Side-chain replacements in a nanobody modelled against an mRNA interferase

The target was an mRNA interferase, or possibly one domain of it, with this sequence: MVKQYQIYWVILDPTLGSEINKIRPCVVISPNESNQFLNTVLIAPITSKIRNFPMRLGVVLENKSGQICFDQIRCIDKMRLKAKIAALSINDIESVKNILKEYLVN

The binder was a nanobody of 124 residues, which started from this sequence: QVQLQESGGGLVQPGGSLRLSCAASGFTSKNVAMSWVRQAPGEGREWVSGILTFADNTDYADSVKGRFTIARDNVKNTLYLLMDSLKSDDTAVYYCAKTSLLFSDSFWGDPDSWGQGTQVTVSS

Folding the sequences together gives this model.
Amino acid sequence: MVKQYQIYWVILDPTLGSEINKIRPCVVISPNESNQFLNTVLIAPITSKIRNFPMRLGVVLENKSGQICFDQIRCIDKMRLKAKIAALSINDIESVKNILKEYLVN
Amino acid sequence: QVQLQESGGGLVQPGGSLRLSCAASGFTSKNVAMSWVRQAPGEGREWVSGILTFADNTDYADSVKGRFTIARDNVKNTLYLLMDSLKSDDTAVYYCAKTSLLFSDSFWGDPDSWGQGTQVTVSS
């Protein structure tokens, strides 16, 4: 079962054919209540391009630095999730909650 | 250290078949792409086929679709290219390549490791 705060390889937008090689690491941000029952999840992609944007959170995977892009949240079909890479640490989860609360709630 | 060693090239008649192998070592097979790239005499390198090691996704250049099959043996850590219905235009040196995908901008076009190549010659 796909769980909140897990990081997956995700095939993004292959509808144009040329996008099949646009697979990216993405964090699942939708709650487990919906993840358990729906065919879709909400994800935020992770980029290697570091920018000083308030809606972005730094993350390290396999000693490589990237940013979770909360300005690019998407709803995707679970079939686009290919392989689990990792899960966010407890500290990263707290940072994600703070950024989402600041940007989307307040 | 990453090592890629191709084998299985040779001389074959048009319409014939060959199986190329690439023995791979020195990297974790997670989060990588492996591909075959060929270079004909006097030409640039042409991507032929690729496979994602963490999924069952494969892809092929239009010029080889339906004739070539890429496969991977996870136990032996070996990449294969099964080539059927070979044509003279398939004559080239075939290279095995590896691309690390975490935070990469490209899957196929920016390999970080290459083999030495194996010659395939298709002639009457």

The site on the target combined strand residues, among them Trp9, Ile23, Ile46, Leu61, Lys64 and Ile85, with loop residues such as Ser18, Glu19, Ile20, Glu62 and Ala83. The nanobody faced it with its three binding loops, CDR1, CDR2 and CDR3. Numbering is sequential along each chain and follows no antibody scheme. All structures and outcomes came from prediction, and binding was never measured. Each design was compared with its parent sequence, the best one up to that point.

The first design carried F54W in CDR2, where the binder's Phe54 rested against Trp9, Ile23 and Ala83 of the target. The modelled interaction got weaker. The variant could not be placed reliably on the target, so no new contacts could be read, although the larger ring may have fitted the space poorly.

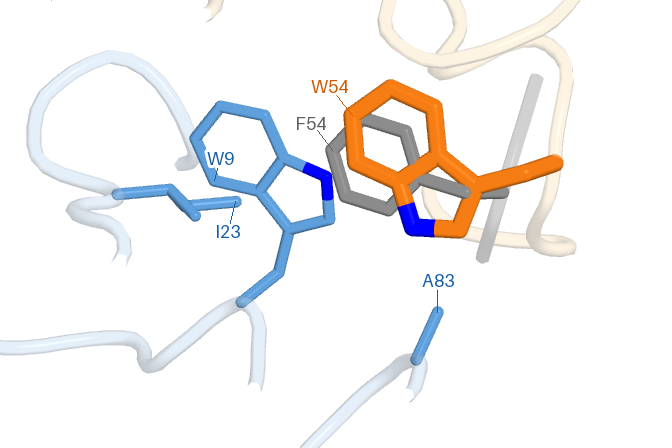
F54W beside target Trp9, Ile23 and Ala83, with the old side chain in gray, the new one in orange and target residues in blue. Dashes in these pictures mark polar contacts in a single prediction; the discussion ignores those that don't recur across predictions.

In F54I/D59M, the same phenylalanine was replaced together with the binder's Asp59, a CDR2 residue that only grazed target Ile20. The predicted effect was negative. No dependable arrangement of the complex emerged, and the loss could not be assigned to either replacement.

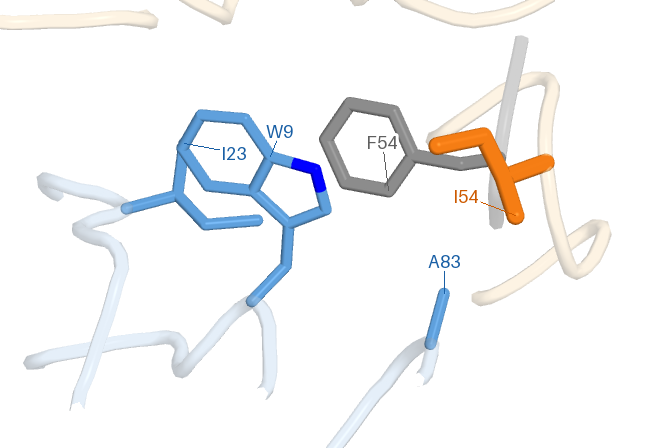
F54I with target Trp9, Ile23 and Ala83.

N31M altered CDR1, where the binder's Asn31 lay against target Trp9 and formed hydrogen bonds to both Trp9 and Glu62. This weakened the modelled interaction. The binder's position became uncertain, but a plausible cause was that methionine lacks the amide with which asparagine donates and accepts hydrogen bonds.

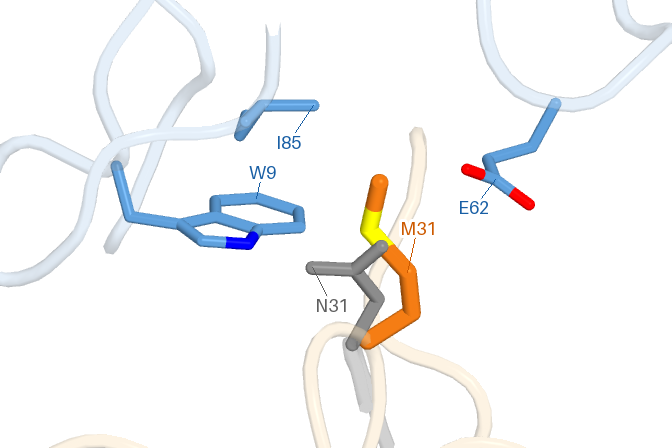
N31M with target Trp9, Glu62 and Ile85.

F54K put a flexible, positively charged side chain in place of the ring that touched target Trp9, Ile23 and Ala83. The effect on predicted binding was negative. There was no trustworthy structure to inspect, though a charge would probably be costly among these nonpolar neighbours.

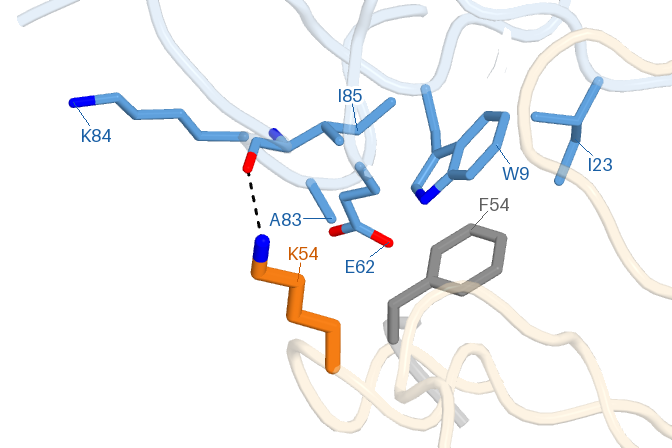
F54K with target residues including Trp9, Ile23 and Ala83.

With N31I, a branched hydrocarbon replaced the binder's hydrogen-bonding partner for target Trp9 and Glu62. The modelled interaction was weaker than that of the parent sequence, which was still the starting one. As with methionine, the binding geometry was unresolved, and the loss of the polar amide was a likely explanation.

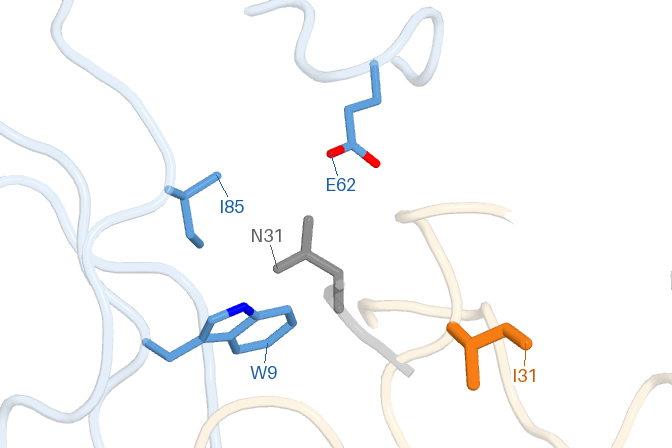
N31I, laid onto the pose of the parent sequence, with target Trp9, Glu62 and Ile85.

T53W enlarged the binder's Thr53, a CDR2 residue with no consistent contact with the target. The modelled interaction got stronger, and this design became the parent sequence. Trp53 made no lasting contact either, but the binder's Ser29 in CDR1 gained a hydrogen bond to target Glu62. The tryptophan may have acted indirectly, by changing how the loops were presented, although the contacts did not show how.

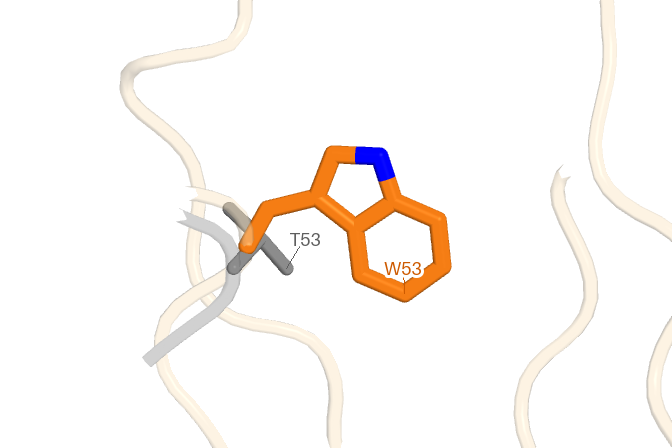
T53W, with no target residue near enough to be drawn.

L102I moved a side-chain branch in CDR3. The binder's Leu102 had packed against target Trp9, Leu61, Glu62 and Ile85, with a hydrogen bond from its backbone to Lys64. The predicted effect was positive, and the replacement was carried forward with T53W. Ile102 kept all these contacts and also packed against Lys64. Elsewhere, the binder's Phe103 reached target Thr47, while its Asp59 came near the like charge of target Glu19. Since leucine and isoleucine are the same size, the gain probably reflected a better match of shape.

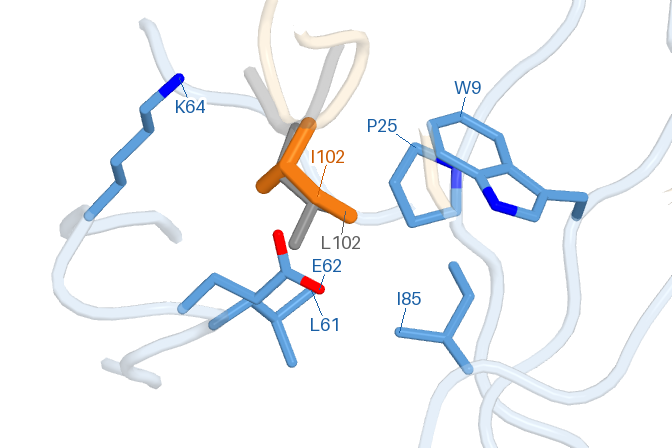
L102I with target residues including Trp9, Leu61, Lys64 and Ile85.

N31E introduced an acid at the binder's Asn31, which in this parent sequence touched target Ile85 as well as bonding to Trp9 and Glu62. A weaker modelled interaction followed. Glu31 retained the hydrogen bond to Trp9 but lost the one to Glu62, leaving two negative charges side by side. That repulsion probably outweighed any relief from the binder's Asp59 no longer lying near target Glu19. Taken with the methionine and isoleucine results, this suggested a position suited to a short, neutral, polar side chain.

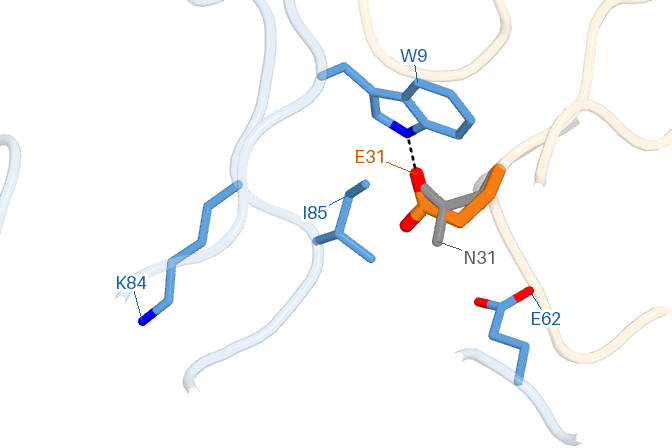
N31E with target Trp9, Glu62, Lys84 and Ile85.

F54I was then made alone, removing the binder's aromatic ring from between target Trp9, Ile23 and Ala83. The modelled interaction became much weaker. Ile54 touched only Ala83, apparently because the shorter, branched side chain could not span the patch as phenylalanine had.

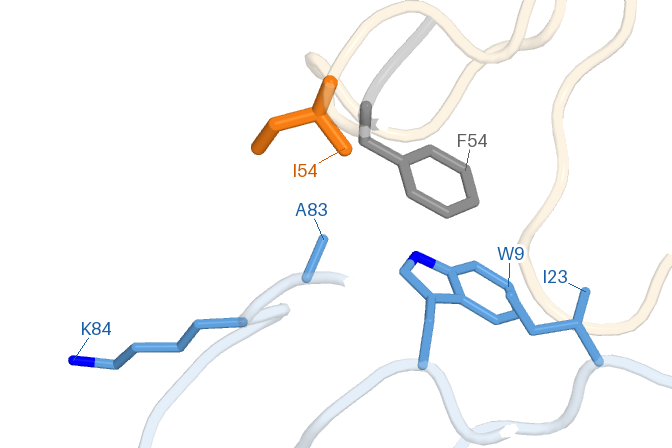
F54I with target Trp9, Ile23, Ala83 and Lys84.

F54W was repeated in the parent sequence containing Trp53 and Ile102, where Phe54 still met target Trp9, Ile23 and Ala83. Here the predicted effect was strongly negative. Trp54 preserved those contacts and added target Lys82, so the contacts alone did not explain the result. The bulkier ring may have reached the same neighbours in a less favorable geometry.

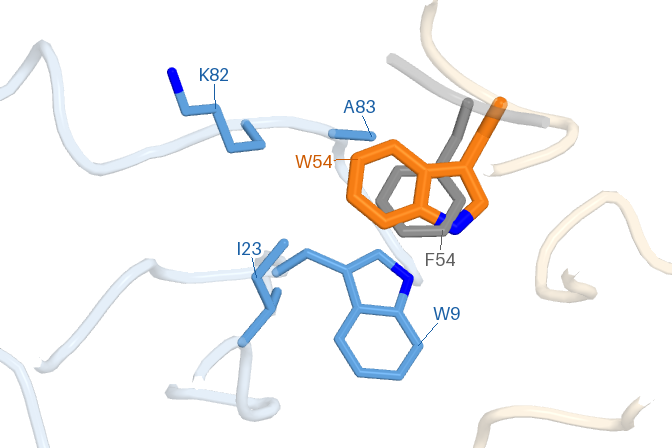
F54W with target Trp9, Ile23, Lys82 and Ala83.

L52W/I102V changed two loops at once. In CDR2, the binder's Leu52 lay against target Ile20, and in CDR3 its Ile102 touched target Trp9, Leu61, Glu62, Lys64 and Ile85. The pair greatly weakened the modelled interaction. Trp52 sat on target Ile23 instead of Ile20, and the binder's Phe54 lost its own contact with Ile23. Val102 kept the backbone hydrogen bond but no longer packed against Lys64 or Ile85. Crowding in CDR2, underfilling in CDR3 or both could have been responsible.

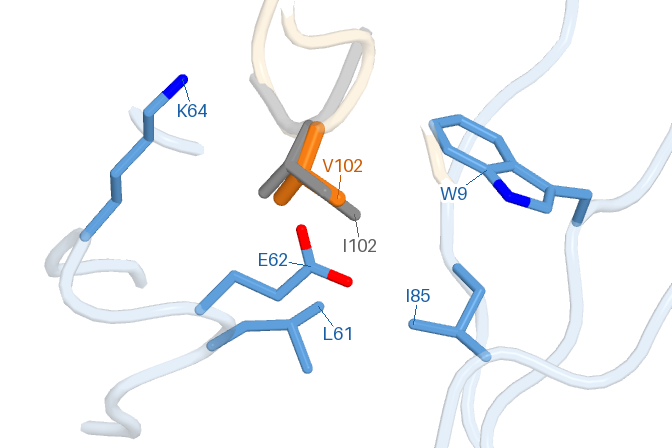
I102V with target Trp9, Leu61, Glu62, Lys64 and Ile85.

F54Y/F103S replaced two of the binder's rings. Phe54 occupied the patch by target Trp9, Ile23 and Ala83, while Phe103 in CDR3 lay among target Pro25, Ile46, Thr47, Ser48, Leu61, Lys64, Ser65 and Gly66. The modelled interaction was far weaker, and no reliable placement was found. Serine would be expected to leave much of the second space empty, but its effect could not be separated from that of the added hydroxyl at position 54.

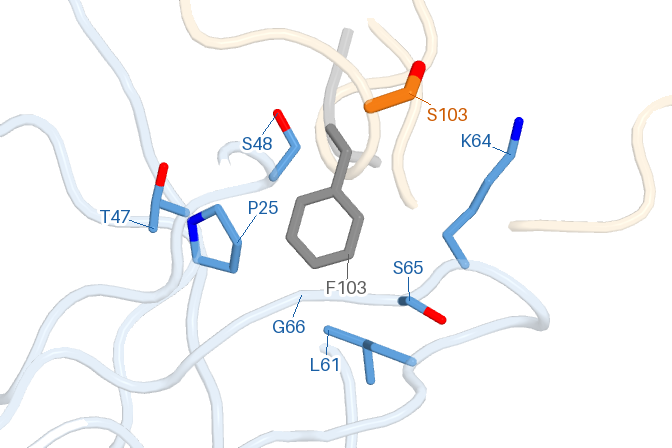
F103S with target residues including Pro25, Ser48, Leu61 and Lys64.

T58H/F107L combined replacements in CDR2 and CDR3. The binder's Thr58 shared a backbone-to-backbone hydrogen bond with target Ser18, and its Phe107 lay along target Ile20, Asn21, Lys22 and Ile23. The predicted effect was positive, and both replacements entered the parent sequence. His58 kept the backbone bond, Leu107 touched only Ile20, and the binder's Phe103 lost contact with target Pro25. This reduced packing offered no clear reason for the gain, and neither replacement could be credited alone.

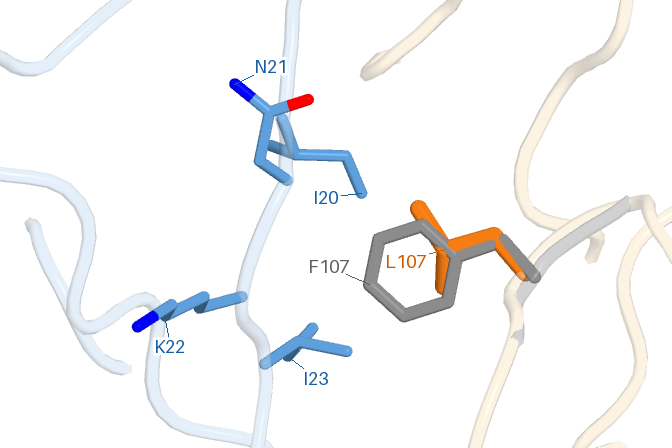
F107L with target Ile20, Asn21, Lys22 and Ile23.

F103D placed a small acid where the binder's ring lay among target Ile46 to Ser48, Leu61 and Lys64 to Gly66. The modelled interaction weakened sharply. Asp103 formed a salt bridge with target Lys64 but kept none of the ring's packing, and the binder's Asn31 and Ile102 both lost touch with target Ile85. An ion pair seemed a poor substitute for filling this pocket.

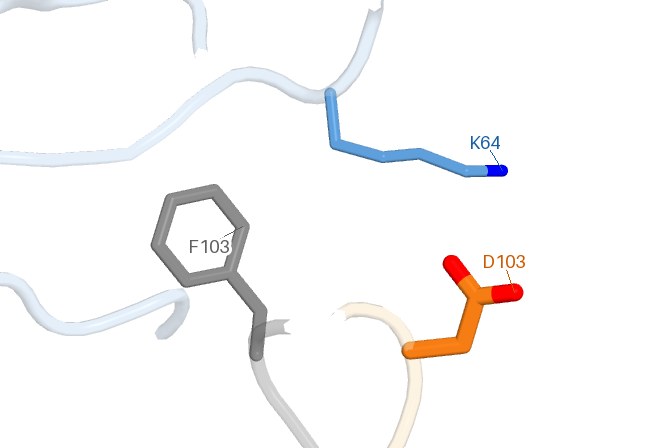
F103D with target Lys64, the earlier binder laid onto the new pose.

F103Y added only a hydroxyl to the same ring, between target Ile46, Leu61 and their neighbours. Its predicted effect was negative, though less so than that of aspartate. Tyr103 kept most of the packing, gaining target Pro25 and losing Thr47. The binder's Asn57 gained a hydrogen bond to the backbone of target Ser18, while its Asn31 left target Ile85. The pocket appeared to accept the ring but to accommodate the hydroxyl at some cost.

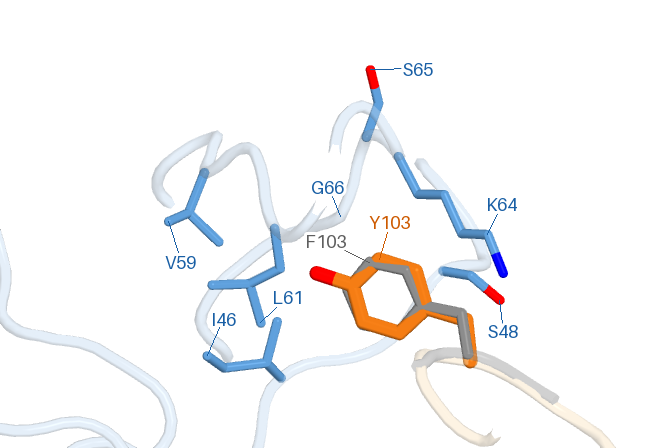
F103Y with target residues including Ile46, Ser48, Leu61 and Lys64.

F103Q exchanged that ring, with its contacts from target Ile46 across to Gly66, for a neutral, flexible amide. The result was a much weaker modelled interaction. Gln103 packed only against target Lys64. The binder's Ile102 lost its backbone bond to Lys64, and both it and Asn31 lost contact with target Ile85, although the binder's Ala55 now touched target Lys82. Because a neutral side chain also fared badly, the missing ring was a likelier common cause than charge.

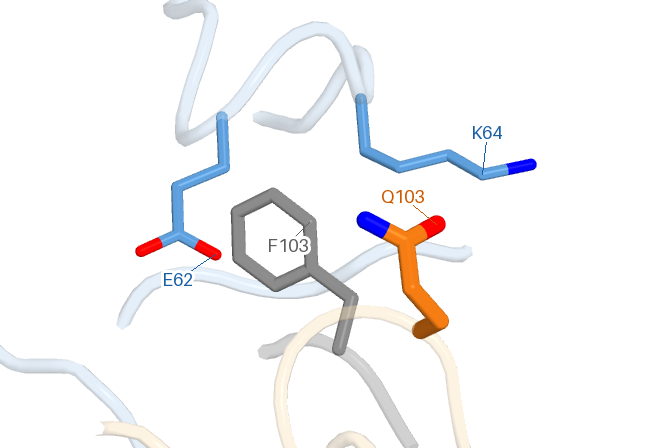
F103Q with target Glu62 and Lys64, the earlier binder laid onto the new pose.

I102Y brought an aromatic ring to the adjacent position, where the binder's Ile102 touched target Trp9, Leu61, Glu62 and Ile85 and bonded through its backbone to Lys64. The predicted effect was large and negative. Tyr102 packed only against Glu62 and Lys64, the backbone bond disappeared, and the binder's Ser29 and Asn31 lost their hydrogen bonds to Glu62. New contacts did not compensate, whether from the binder's Phe54 to target Lys82, from Phe103 to target Pro25, or in a salt bridge from Asp105 to target Arg24. Tyrosine was probably too large for the space and shifted the surrounding interface.

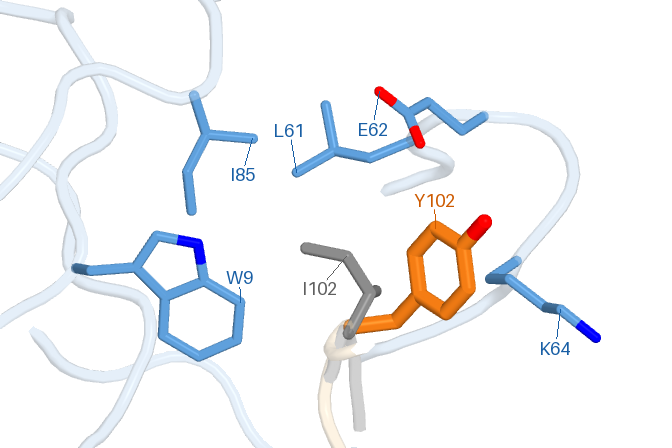
I102Y with target Trp9, Leu61, Glu62, Lys64 and Ile85.

The best design overall was T53W/T58H/L102I/F107L. Its interface was predicted with confidence, and its modelled interaction was much stronger than that of the starting nanobody. Its sequence was: QVQLQESGGGLVQPGGSLRLSCAASGFTSKNVAMSWVRQAPGEGREWVSGILWFADNHDYADSVKGRFTIARDNVKNTLYLLMDSLKSDDTAVYYCAKTSLIFSDSLWGDPDSWGQGTQVTVSS

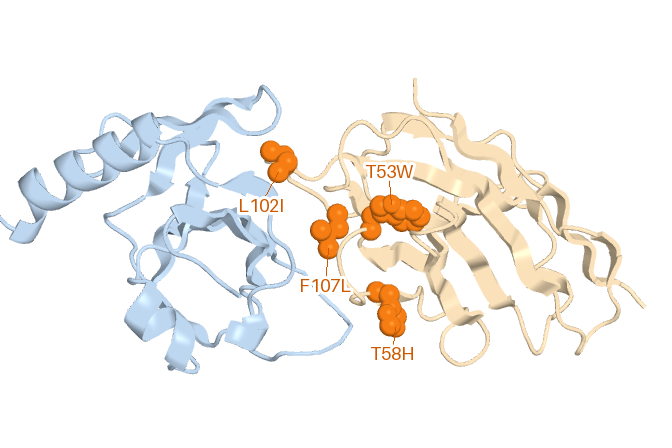
The whole final complex, with the target in pale blue, the binder in pale orange and the side chains that differ from the start as orange spheres.

The predictions favored a binder that surrounded target Trp9 and filled the neighbouring pocket with closely matched side chains, chiefly at binder positions 31, 54, 102 and 103. Position 31 did best with asparagine, which bonded to both Trp9 and Glu62 of the target. Position 54 favored phenylalanine across target Trp9, Ile23 and Ala83. Position 102 favored isoleucine, with its backbone bonded to target Lys64, and position 103 favored an unsubstituted phenyl ring by target Ile46 and Leu61. Around this core, the binder's Leu101 touched target Trp9, its Leu52, Asn57 and Leu107 covered target Ile20, and its framework Lys65 formed a salt bridge with target Glu19. Trp53 and the pairing of His58 with Leu107 were also favored in the binder, for reasons the contacts left open.

The predictions argued against hydrophobic or acidic side chains at binder position 31, against smaller, larger or charged ones at 54, against a bulky ring at 102 and against polar ones at 103. At this site, a close match of shape and polarity appeared to matter more than added bulk or an extra salt bridge.